Editing a minibinder against Pinctada C-type lectin-1

The target is C-type lectin-1 from Pinctada.

Target sequence: MFYILVFTVFVGNIYAVERVCPLGWMSHKNHCYMIVSKPTQSWFNANIQCENQNSTLAKLDSRSELEWIYQRLLARNEPVHFWIGGNRLKRFEEWRWVSDGQRIEFFDFYKTQPNQNTSLCIALWHPFKYDWADEPCTSSYGYICKI

Starting binder, 70 residues: MSKKLEEEIEKLAAEARKILEENGANSVKAMDEIMKKVEKLDEKINSKEFTIKLQQRVQEVLEEVKKEQQ

A model of the two together, with the target as the first chain:
């Protein structure tokens, strides 16, 4: 892991700066993000792709982080849904992040979601302005990796 | 879920394990092959409970093989 944090520390002042990310990754608040629209992948393959980049499918657990991601996705203006790390594969009754196994406590599902008994994975859903939808993990979508 | 359907899940799990062991748990091509088999079997059975259990079992196999290959 190679993060370069640049702090200017003079006369007792500390300036937090953005993390330097791998080439092609976006930096935001000490994290790096990669948005992949093509090729689309199942949730299982998307997770493998992120792990092969020394990252994970994104854990998005605050309003401010979600809004920043939504702005990036809306600006791209692609008719593509994006996998994130939220899933209930281990236990149907419990949504968890694949990155750390923590239960999801902050949800941003679109108003009628989750609504499918066979949908075990979470996607940012383009028609919902990227609010969350539950989807079959075998469906092929874009994905977001996070460091 | 019937014993016959549980046996179908375990048959696919054994195939998935072999594919991952031969190609590596980090192989996108291997997982894509597994997903094609999952889709085909899921269409054949057409059962909500089966679909859920199959996806869960595939994830378990993947995690097991990853641990073995660490």
């Amino acid at each position: 892991m190679f993060y370069i944090l640049v702090f200017t520390v003079f006369v007792g002042n500390i300036y937090a700066v953005e993390r330097v990310c791998p080439l092609g990754w976006m930096s935001h608040k000490n994290h790096c993000y990669m948005i992949v629209s093509k090729p689309t992948q199942s949730w299982f393959n998307a997770n493998i792709q992120c792990e092969n980049q020394n990252s994970t499918l994104a854990k998005l657990d605050s309003r401010s982080e979600l809004e920043w991601i939504y702005q990036r996705l809306l600006a791209r203006n692609e008719p593509v849904h994006f996998w994130i790390g939220g899933n209930r594969l281990k236990r149907f009754e419990e949504w968890r992040w694949v990155s750390d196994g923590q239960r999801i406590e902050f949800f941003d599902f679109y108003k009628t979601q989750p609504n499918q008994n066979t949908s075990l994975c979470i996607a940012l859903w383009h028609p919902f302005k990227y609010d969350w939808a539950d989807e079959p993990c075998t469906s092929s979508y874009g994905y977001i990796c996070k460091i | 879920m019937s014993k016959k359907l549980e046996e179908e899940i375990e048959k696919l799990a054994a195939e998935a394990r072999k594919i991952l062991e031969e190609n590596g748990a980090n192989s996108v091509k291997a997982m894509d092959e597994i997903m094609k088999k999952v889709e085909k079997l899921d269409e054949k059975i057409n059962s909500k409970e089966f679909t859920i259990k199959l996806q869960q079992r595939v994830q378990e196999v993947l995690e097991e093989v990853k641990k073995e290959q660490q």

All the structures here are computed, and so is every verdict on whether an edit helps, harms or preserves binding; nothing is measured.

The first trial changes the starting binder's serine 27 to aspartate, aspartate 32 to alanine and glutamine 59 to glutamate. Loop residue Ser27 grazes the target's Ile48, Asp32 in helix 2 grazes its Asn45, and Gln59 in helix 3 rests against its Phe44 and Leu89. The modelled interaction gets much weaker, with no reliable placement of the binder. Putting negative charges beside hydrophobic side chains may be costly, though no edit can be blamed individually. The starting design remains the baseline, the best so far.

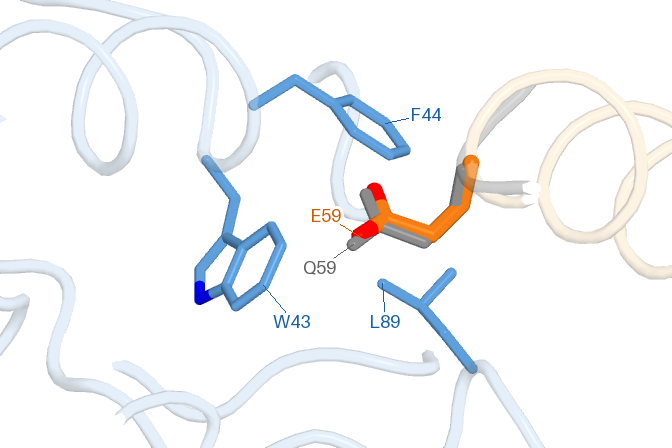
Glutamine 59 to glutamate, overlaid on the baseline pose near target Trp43, Phe44 and Leu89, with the old side chain gray, the new one orange and the target blue. These views use one predicted model apiece and draw its polar contacts as dashes; the text counts only contacts that most of the models share.

The second trial changes lysine 48 to alanine, glutamine 55 to serine and glutamine 56 to asparagine, all in helix 3. Lys48 leans on target Thr118. Gln55 hydrogen-bonds to the target backbone at Thr118 and Cys137 and lies against Leu120 and Cys137, while Gln56 touches target Leu89 and bonds to its backbone. The calculation strongly disfavors the set and finds no dependable pose. The shorter side chains probably cannot reach the backbone groups the glutamines use.

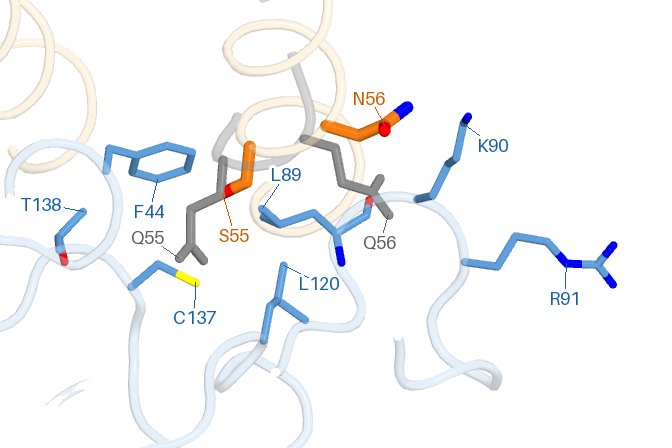
Glutamine 55 to serine and glutamine 56 to asparagine, near target Leu89, Leu120 and Cys137.

Next comes methionine 31 to phenylalanine alone. Met31, in helix 2, nestles against Phe44, Asn45 and Ile48 on a target helix. This edit is predicted to impair binding severely, and the binder's position becomes uncertain. Both residues are hydrophobic, so shape is the likely issue: methionine can bend to fit where a rigid ring cannot.

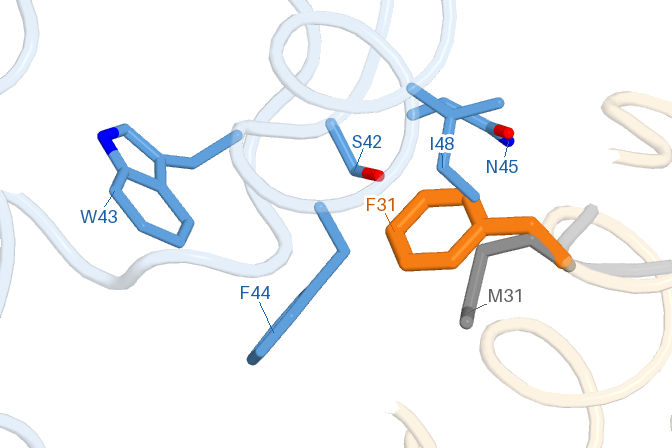
Methionine 31 to phenylalanine, overlaid on the baseline pose beside target Phe44, Asn45 and Ile48.

The fourth trial combines methionine 31 to arginine, glutamine 56 to phenylalanine and valine 58 to isoleucine. Met31 and Gln56 have the contacts just described, and Val58 in helix 3 brushes target Phe44. The modelled interaction is far weaker, again without a trustworthy pose. Arginine brings charge to a largely hydrophobic patch, and a phenylalanine side chain cannot make glutamine's hydrogen bond; either could be responsible.

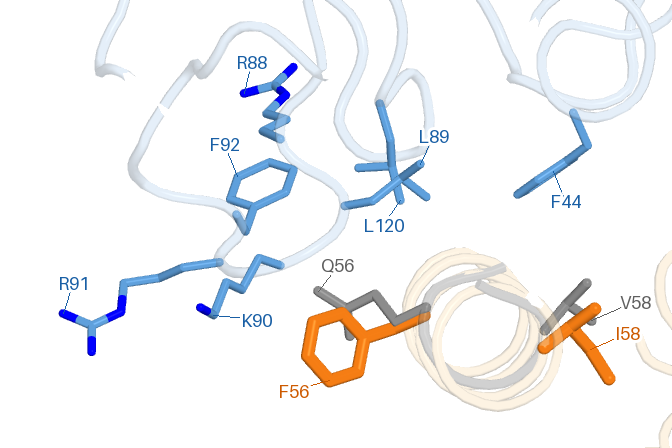
Glutamine 56 to phenylalanine and valine 58 to isoleucine, overlaid on the baseline pose near target Phe44, Leu89 and Phe92.

The fifth trial changes methionine 35 to tryptophan, glutamine 55 to asparagine and lysine 66 to phenylalanine. Met35 in helix 2 covers target Ser42 and Phe44, Gln55 holds the target backbone, and Lys66 in helix 3 forms a salt bridge with target Glu51. The combination is heavily disfavored by the calculation, which cannot settle on a complex. Crowding at 35, shorter reach at 55 and the missing charge at 66 are all plausible causes. The baseline is still the starting design.

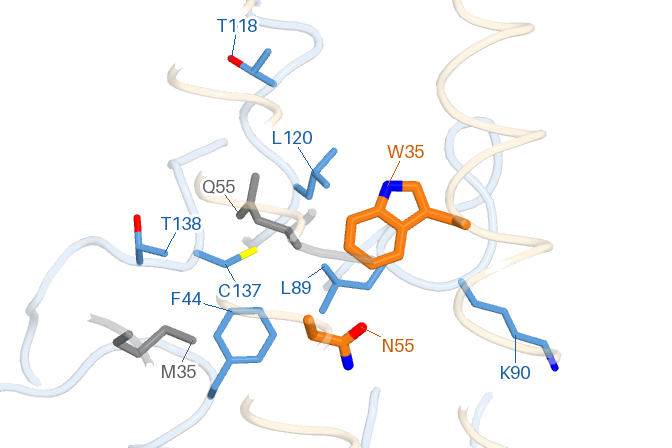
Glutamine 55 to asparagine and methionine 35 to tryptophan, near target Phe44, Thr118 and Cys137.

The sixth trial is glutamate 39 to asparagine, at a helix 2 position with no consistent target contact. It is predicted to improve binding. Asn39 only skims target Thr138, which hardly explains the gain, although a smaller, neutral side chain may sit more comfortably at this edge. Asn39 enters the baseline.

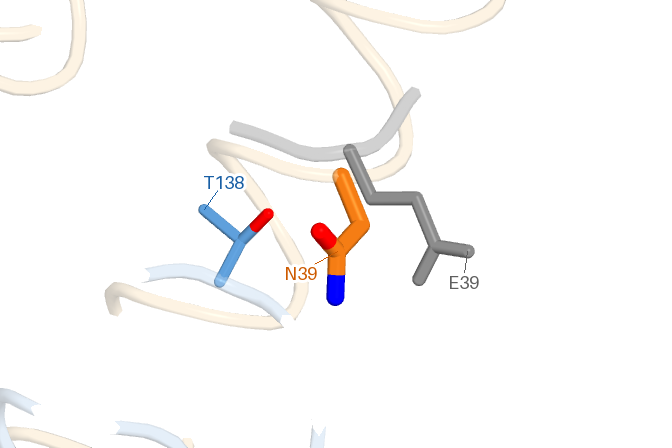
Glutamate 39 to asparagine, beside target Thr138.

The seventh trial changes asparagine 26 to leucine, lysine 48 to proline and leucine 62 to tryptophan. Loop residue Asn26 bonds through its backbone to target Asn52, Lys48 touches target Thr118, and Leu62 in helix 3 has no steady partner. The modelled interaction gets stronger. Leu26 keeps the backbone bond and adds contact with target Glu51, Pro48 still meets Thr118, and Trp62 reaches target Ile48. The binder's Gln59 also shifts from target Phe44 to Trp43. Extra nonpolar coverage of the target helix is a reasonable explanation, but this trial cannot divide the credit. All three edits are carried forward.

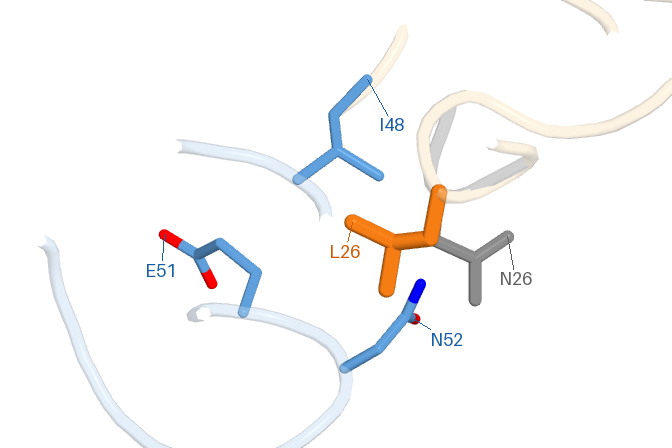
Asparagine 26 to leucine, near target Ile48, Glu51 and Asn52.

The eighth trial takes serine 27 to glycine, methionine 31 to leucine and glutamine 55 to threonine. Ser27 lightly touches target Ile48, Met31 fits against Phe44, Asn45 and Ile48, and Gln55 bridges the target backbone at Thr118 and Cys137. Predicted binding falls sharply, and no convincing pose emerges. Leucine and threonine are branched and shorter than the residues they replace, so poor fit and lost reach are both suspects.

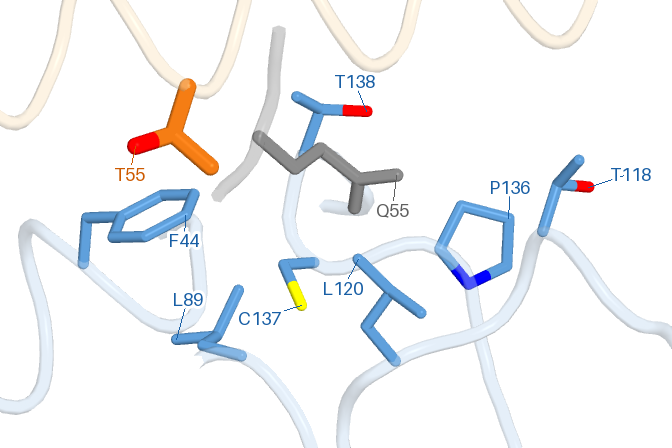
Glutamine 55 to threonine, near target Thr118, Leu120 and Cys137.

In the ninth trial, glutamine 55 to proline is the only edit, replacing that same backbone-bonding side chain. The calculation disfavors it by a wide margin and leaves the binding mode unresolved. Proline cannot supply those bonds and may also distort helix 3. Since the sets containing serine, asparagine or threonine here also fare badly, the common factor seems to be the loss of a long polar side chain.

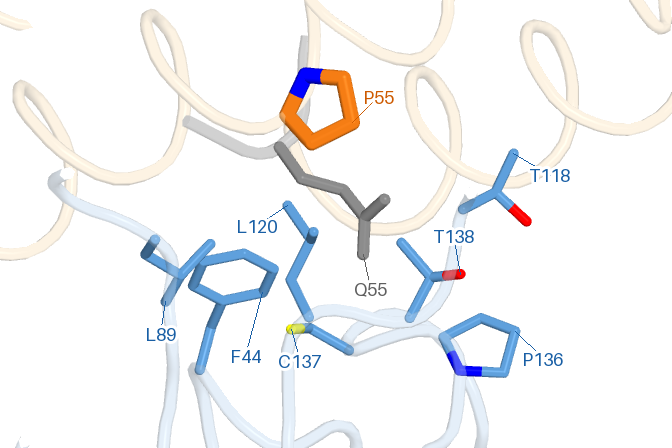
Glutamine 55 to proline, overlaid on the baseline pose near target Thr118, Leu120 and Cys137.

The tenth trial changes isoleucine 52 to asparagine. This helix 3 residue sits against the target's Phe92, Asn117 and Thr118. The modelled interaction weakens greatly, and the binder cannot be placed with confidence. A polar amide is probably a poor substitute for hydrocarbon beside the Phe92 ring.

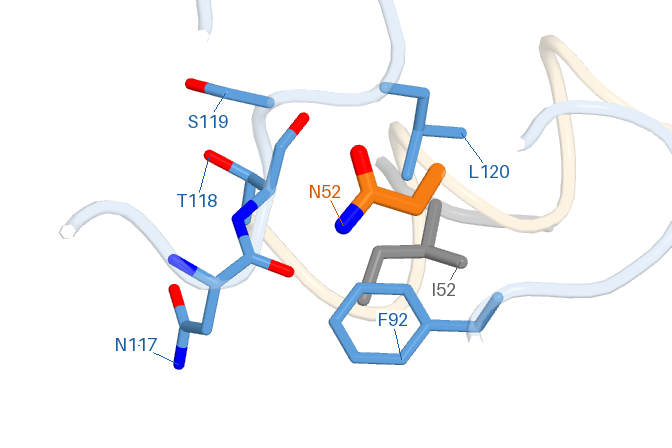
Isoleucine 52 to asparagine, overlaid on the baseline pose near target Phe92, Asn117 and Thr118.

The eleventh trial is glutamine 59 to phenylalanine, where the glutamine now touches target Trp43 and Leu89. Predicted binding is about unchanged. The ring keeps both partners and adds target Phe44 and Val98. Elsewhere, the binder's Asn39, Trp62 and Lys66 gain contacts with target Thr138, Asn47 and Glu51 respectively, while Gln55 loses its close fit against target Cys137 and Val58 leaves target Phe44. Gains and losses may cancel. The baseline keeps Gln59.

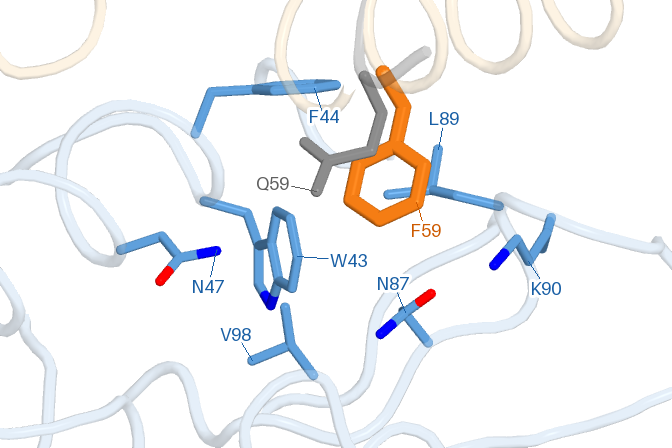
Glutamine 59 to phenylalanine, among target Trp43, Phe44, Leu89 and Val98.

The twelfth trial changes proline 48 to serine, replacing a helix 3 residue that rests on target Thr118. This edit is favored by the calculation. Ser48 only grazes target Asn117 and Thr118, so contacts do not account for the improvement. Serine restores the backbone NH that proline lacks, which might let the helix sit better. Ser48 joins the baseline.

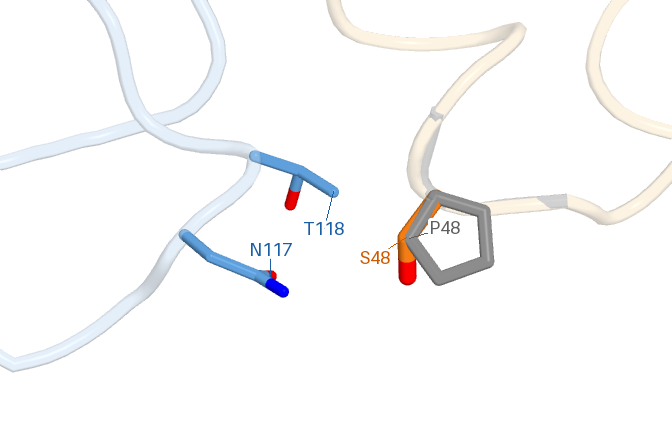
Proline 48 to serine, beside target Asn117 and Thr118.

The thirteenth trial is leucine 26 to tyrosine. Leu26 lies against target Glu51 and bonds through its backbone to target Asn52. The modelled interaction becomes much weaker. Yet Tyr26 retains both contacts and adds a hydrogen bond to Glu51, while the binder's Gln59 and Trp62 pick up target Phe44 and Glu51 respectively. The contacts leave this loss unexplained, a reminder that an added hydrogen bond does not guarantee a better prediction. Leu26 stays.

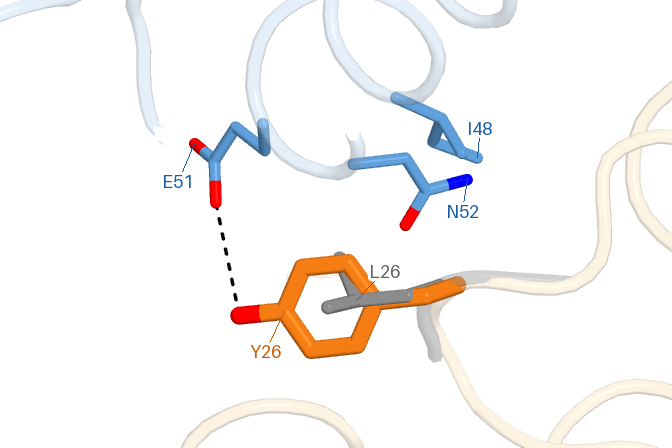
Leucine 26 to tyrosine, near target Ile48, Glu51 and Asn52.

The fourteenth trial combines leucine 26 to arginine, methionine 35 to valine and tryptophan 62 to tyrosine. The old residues touch target Glu51 and Asn52, Ser42 and Phe44, and Ile48, respectively. The calculation finds little difference from the baseline. Arg26 forms a salt bridge with Glu51, bonds to its backbone, and lies against Asn52 while keeping the bond there. Val35 retains Ser42 and Phe44 and adds target Thr138, to which the binder's Asn39 now hydrogen-bonds. Tyr62 holds on to Ile48 and bonds to Glu51. Preserving the nonpolar contacts at 35 and 62 may be why the set is tolerated, though individual effects could offset one another. None is carried forward.

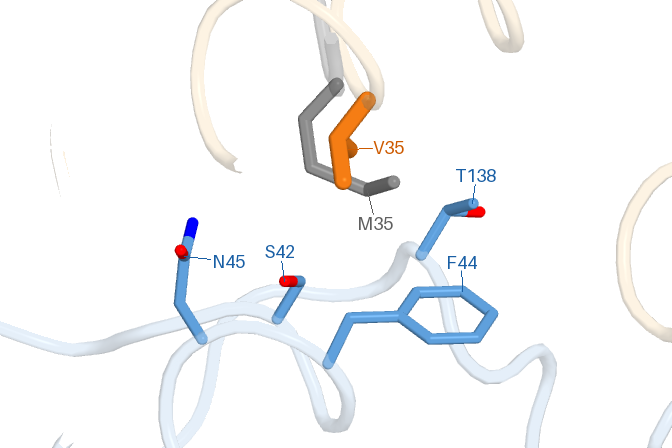
Methionine 35 to valine, near target Ser42, Phe44 and Thr138.

The fifteenth trial changes glutamine 56 to tyrosine, replacing the side chain that touches target Leu89 and bonds to its backbone. It is predicted to impair binding substantially. Tyr56 lies against target Leu89 and Leu120 and bonds to the backbone of Phe92 instead, and the binder's Ile52 loses its Phe92 contact. The ring seems to disturb its neighbor while giving up the original bond. The earlier sets with asparagine or phenylalanine here fit a need for glutamine's particular reach and polarity.

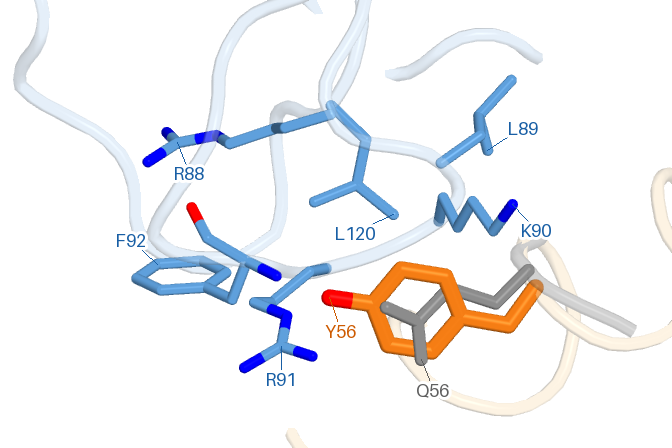
Glutamine 56 to tyrosine, near target Leu89, Phe92 and Leu120.

The sixteenth trial is methionine 35 to serine, removing the side chain that covers target Ser42 and Phe44. The calculation comes out strongly against it. Ser35 scarcely reaches either residue, and the binder's Asn39 does not make up for that by touching and hydrogen-bonding to target Thr138. Given the tolerated set with valine, this position probably needs enough nonpolar bulk to cover Phe44.

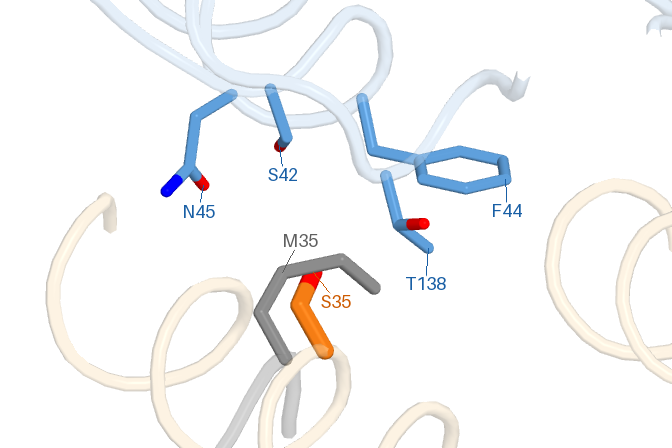
Methionine 35 to serine, near target Ser42, Phe44 and Thr138.

The seventeenth trial returns tryptophan 62 to leucine, where the tryptophan rests on target Ile48. The modelled interaction gets weaker. Leu62 also touches Ile48, so the likely difference is the broader surface of an aromatic ring, consistent with the tolerated set containing tyrosine. This reversal shows that Trp62 itself contributes to the prediction, and it stays in the baseline.

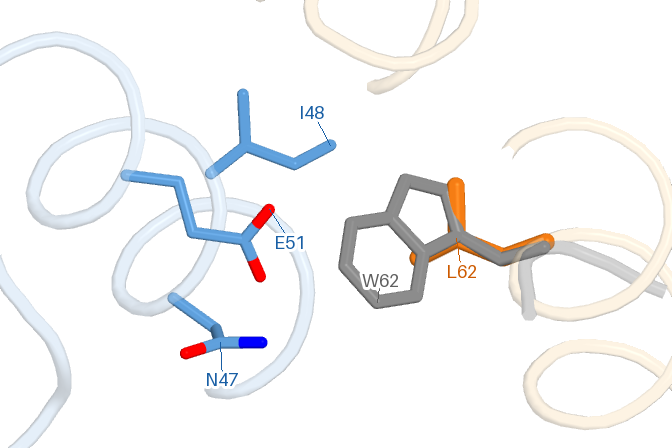
Tryptophan 62 to leucine, near target Asn47, Ile48 and Glu51.

The best design overall is the baseline from the twelfth trial, carrying asparagine 26 to leucine, glutamate 39 to asparagine, lysine 48 to serine and leucine 62 to tryptophan. It is predicted to bind far better than the start, with a confidently modelled interface.

Final binder: MSKKLEEEIEKLAAEARKILEENGALSVKAMDEIMKKVNKLDEKINSSEFTIKLQQRVQEVWEEVKKEQQ

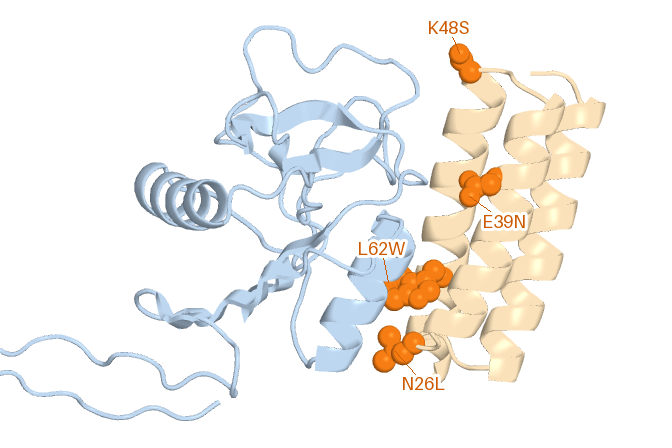
The whole final complex, with the target pale blue, the binder pale orange and the side chains that differ from the start as orange spheres.

Against this target, the predictions favor nonpolar cover for the helix bearing Phe44 and Ile48: flexible methionine at binder position 31, a moderately sized hydrophobic residue at 35, and an aromatic ring at 62. On the target's loops, they favor hydrophobic Ile52 against Phe92, along with Gln55 and Gln56, long polar side chains that reach the target backbone at Thr118, Cys137 and Leu89. At the edges, the binder's Asn39 is preferred to glutamate and its Ser48 to proline, while position 59 accepts glutamine or phenylalanine. The binder's Leu26 and Lys66 flank target Glu51, though neither one's benefit over the alternatives is fully isolated.

The predictions argue against phenylalanine at binder position 31, small polar residues at 35 or 52, tyrosine at 26, and replacing the glutamines at 55 and 56. They also give no reason to choose an edit merely because it adds contacts.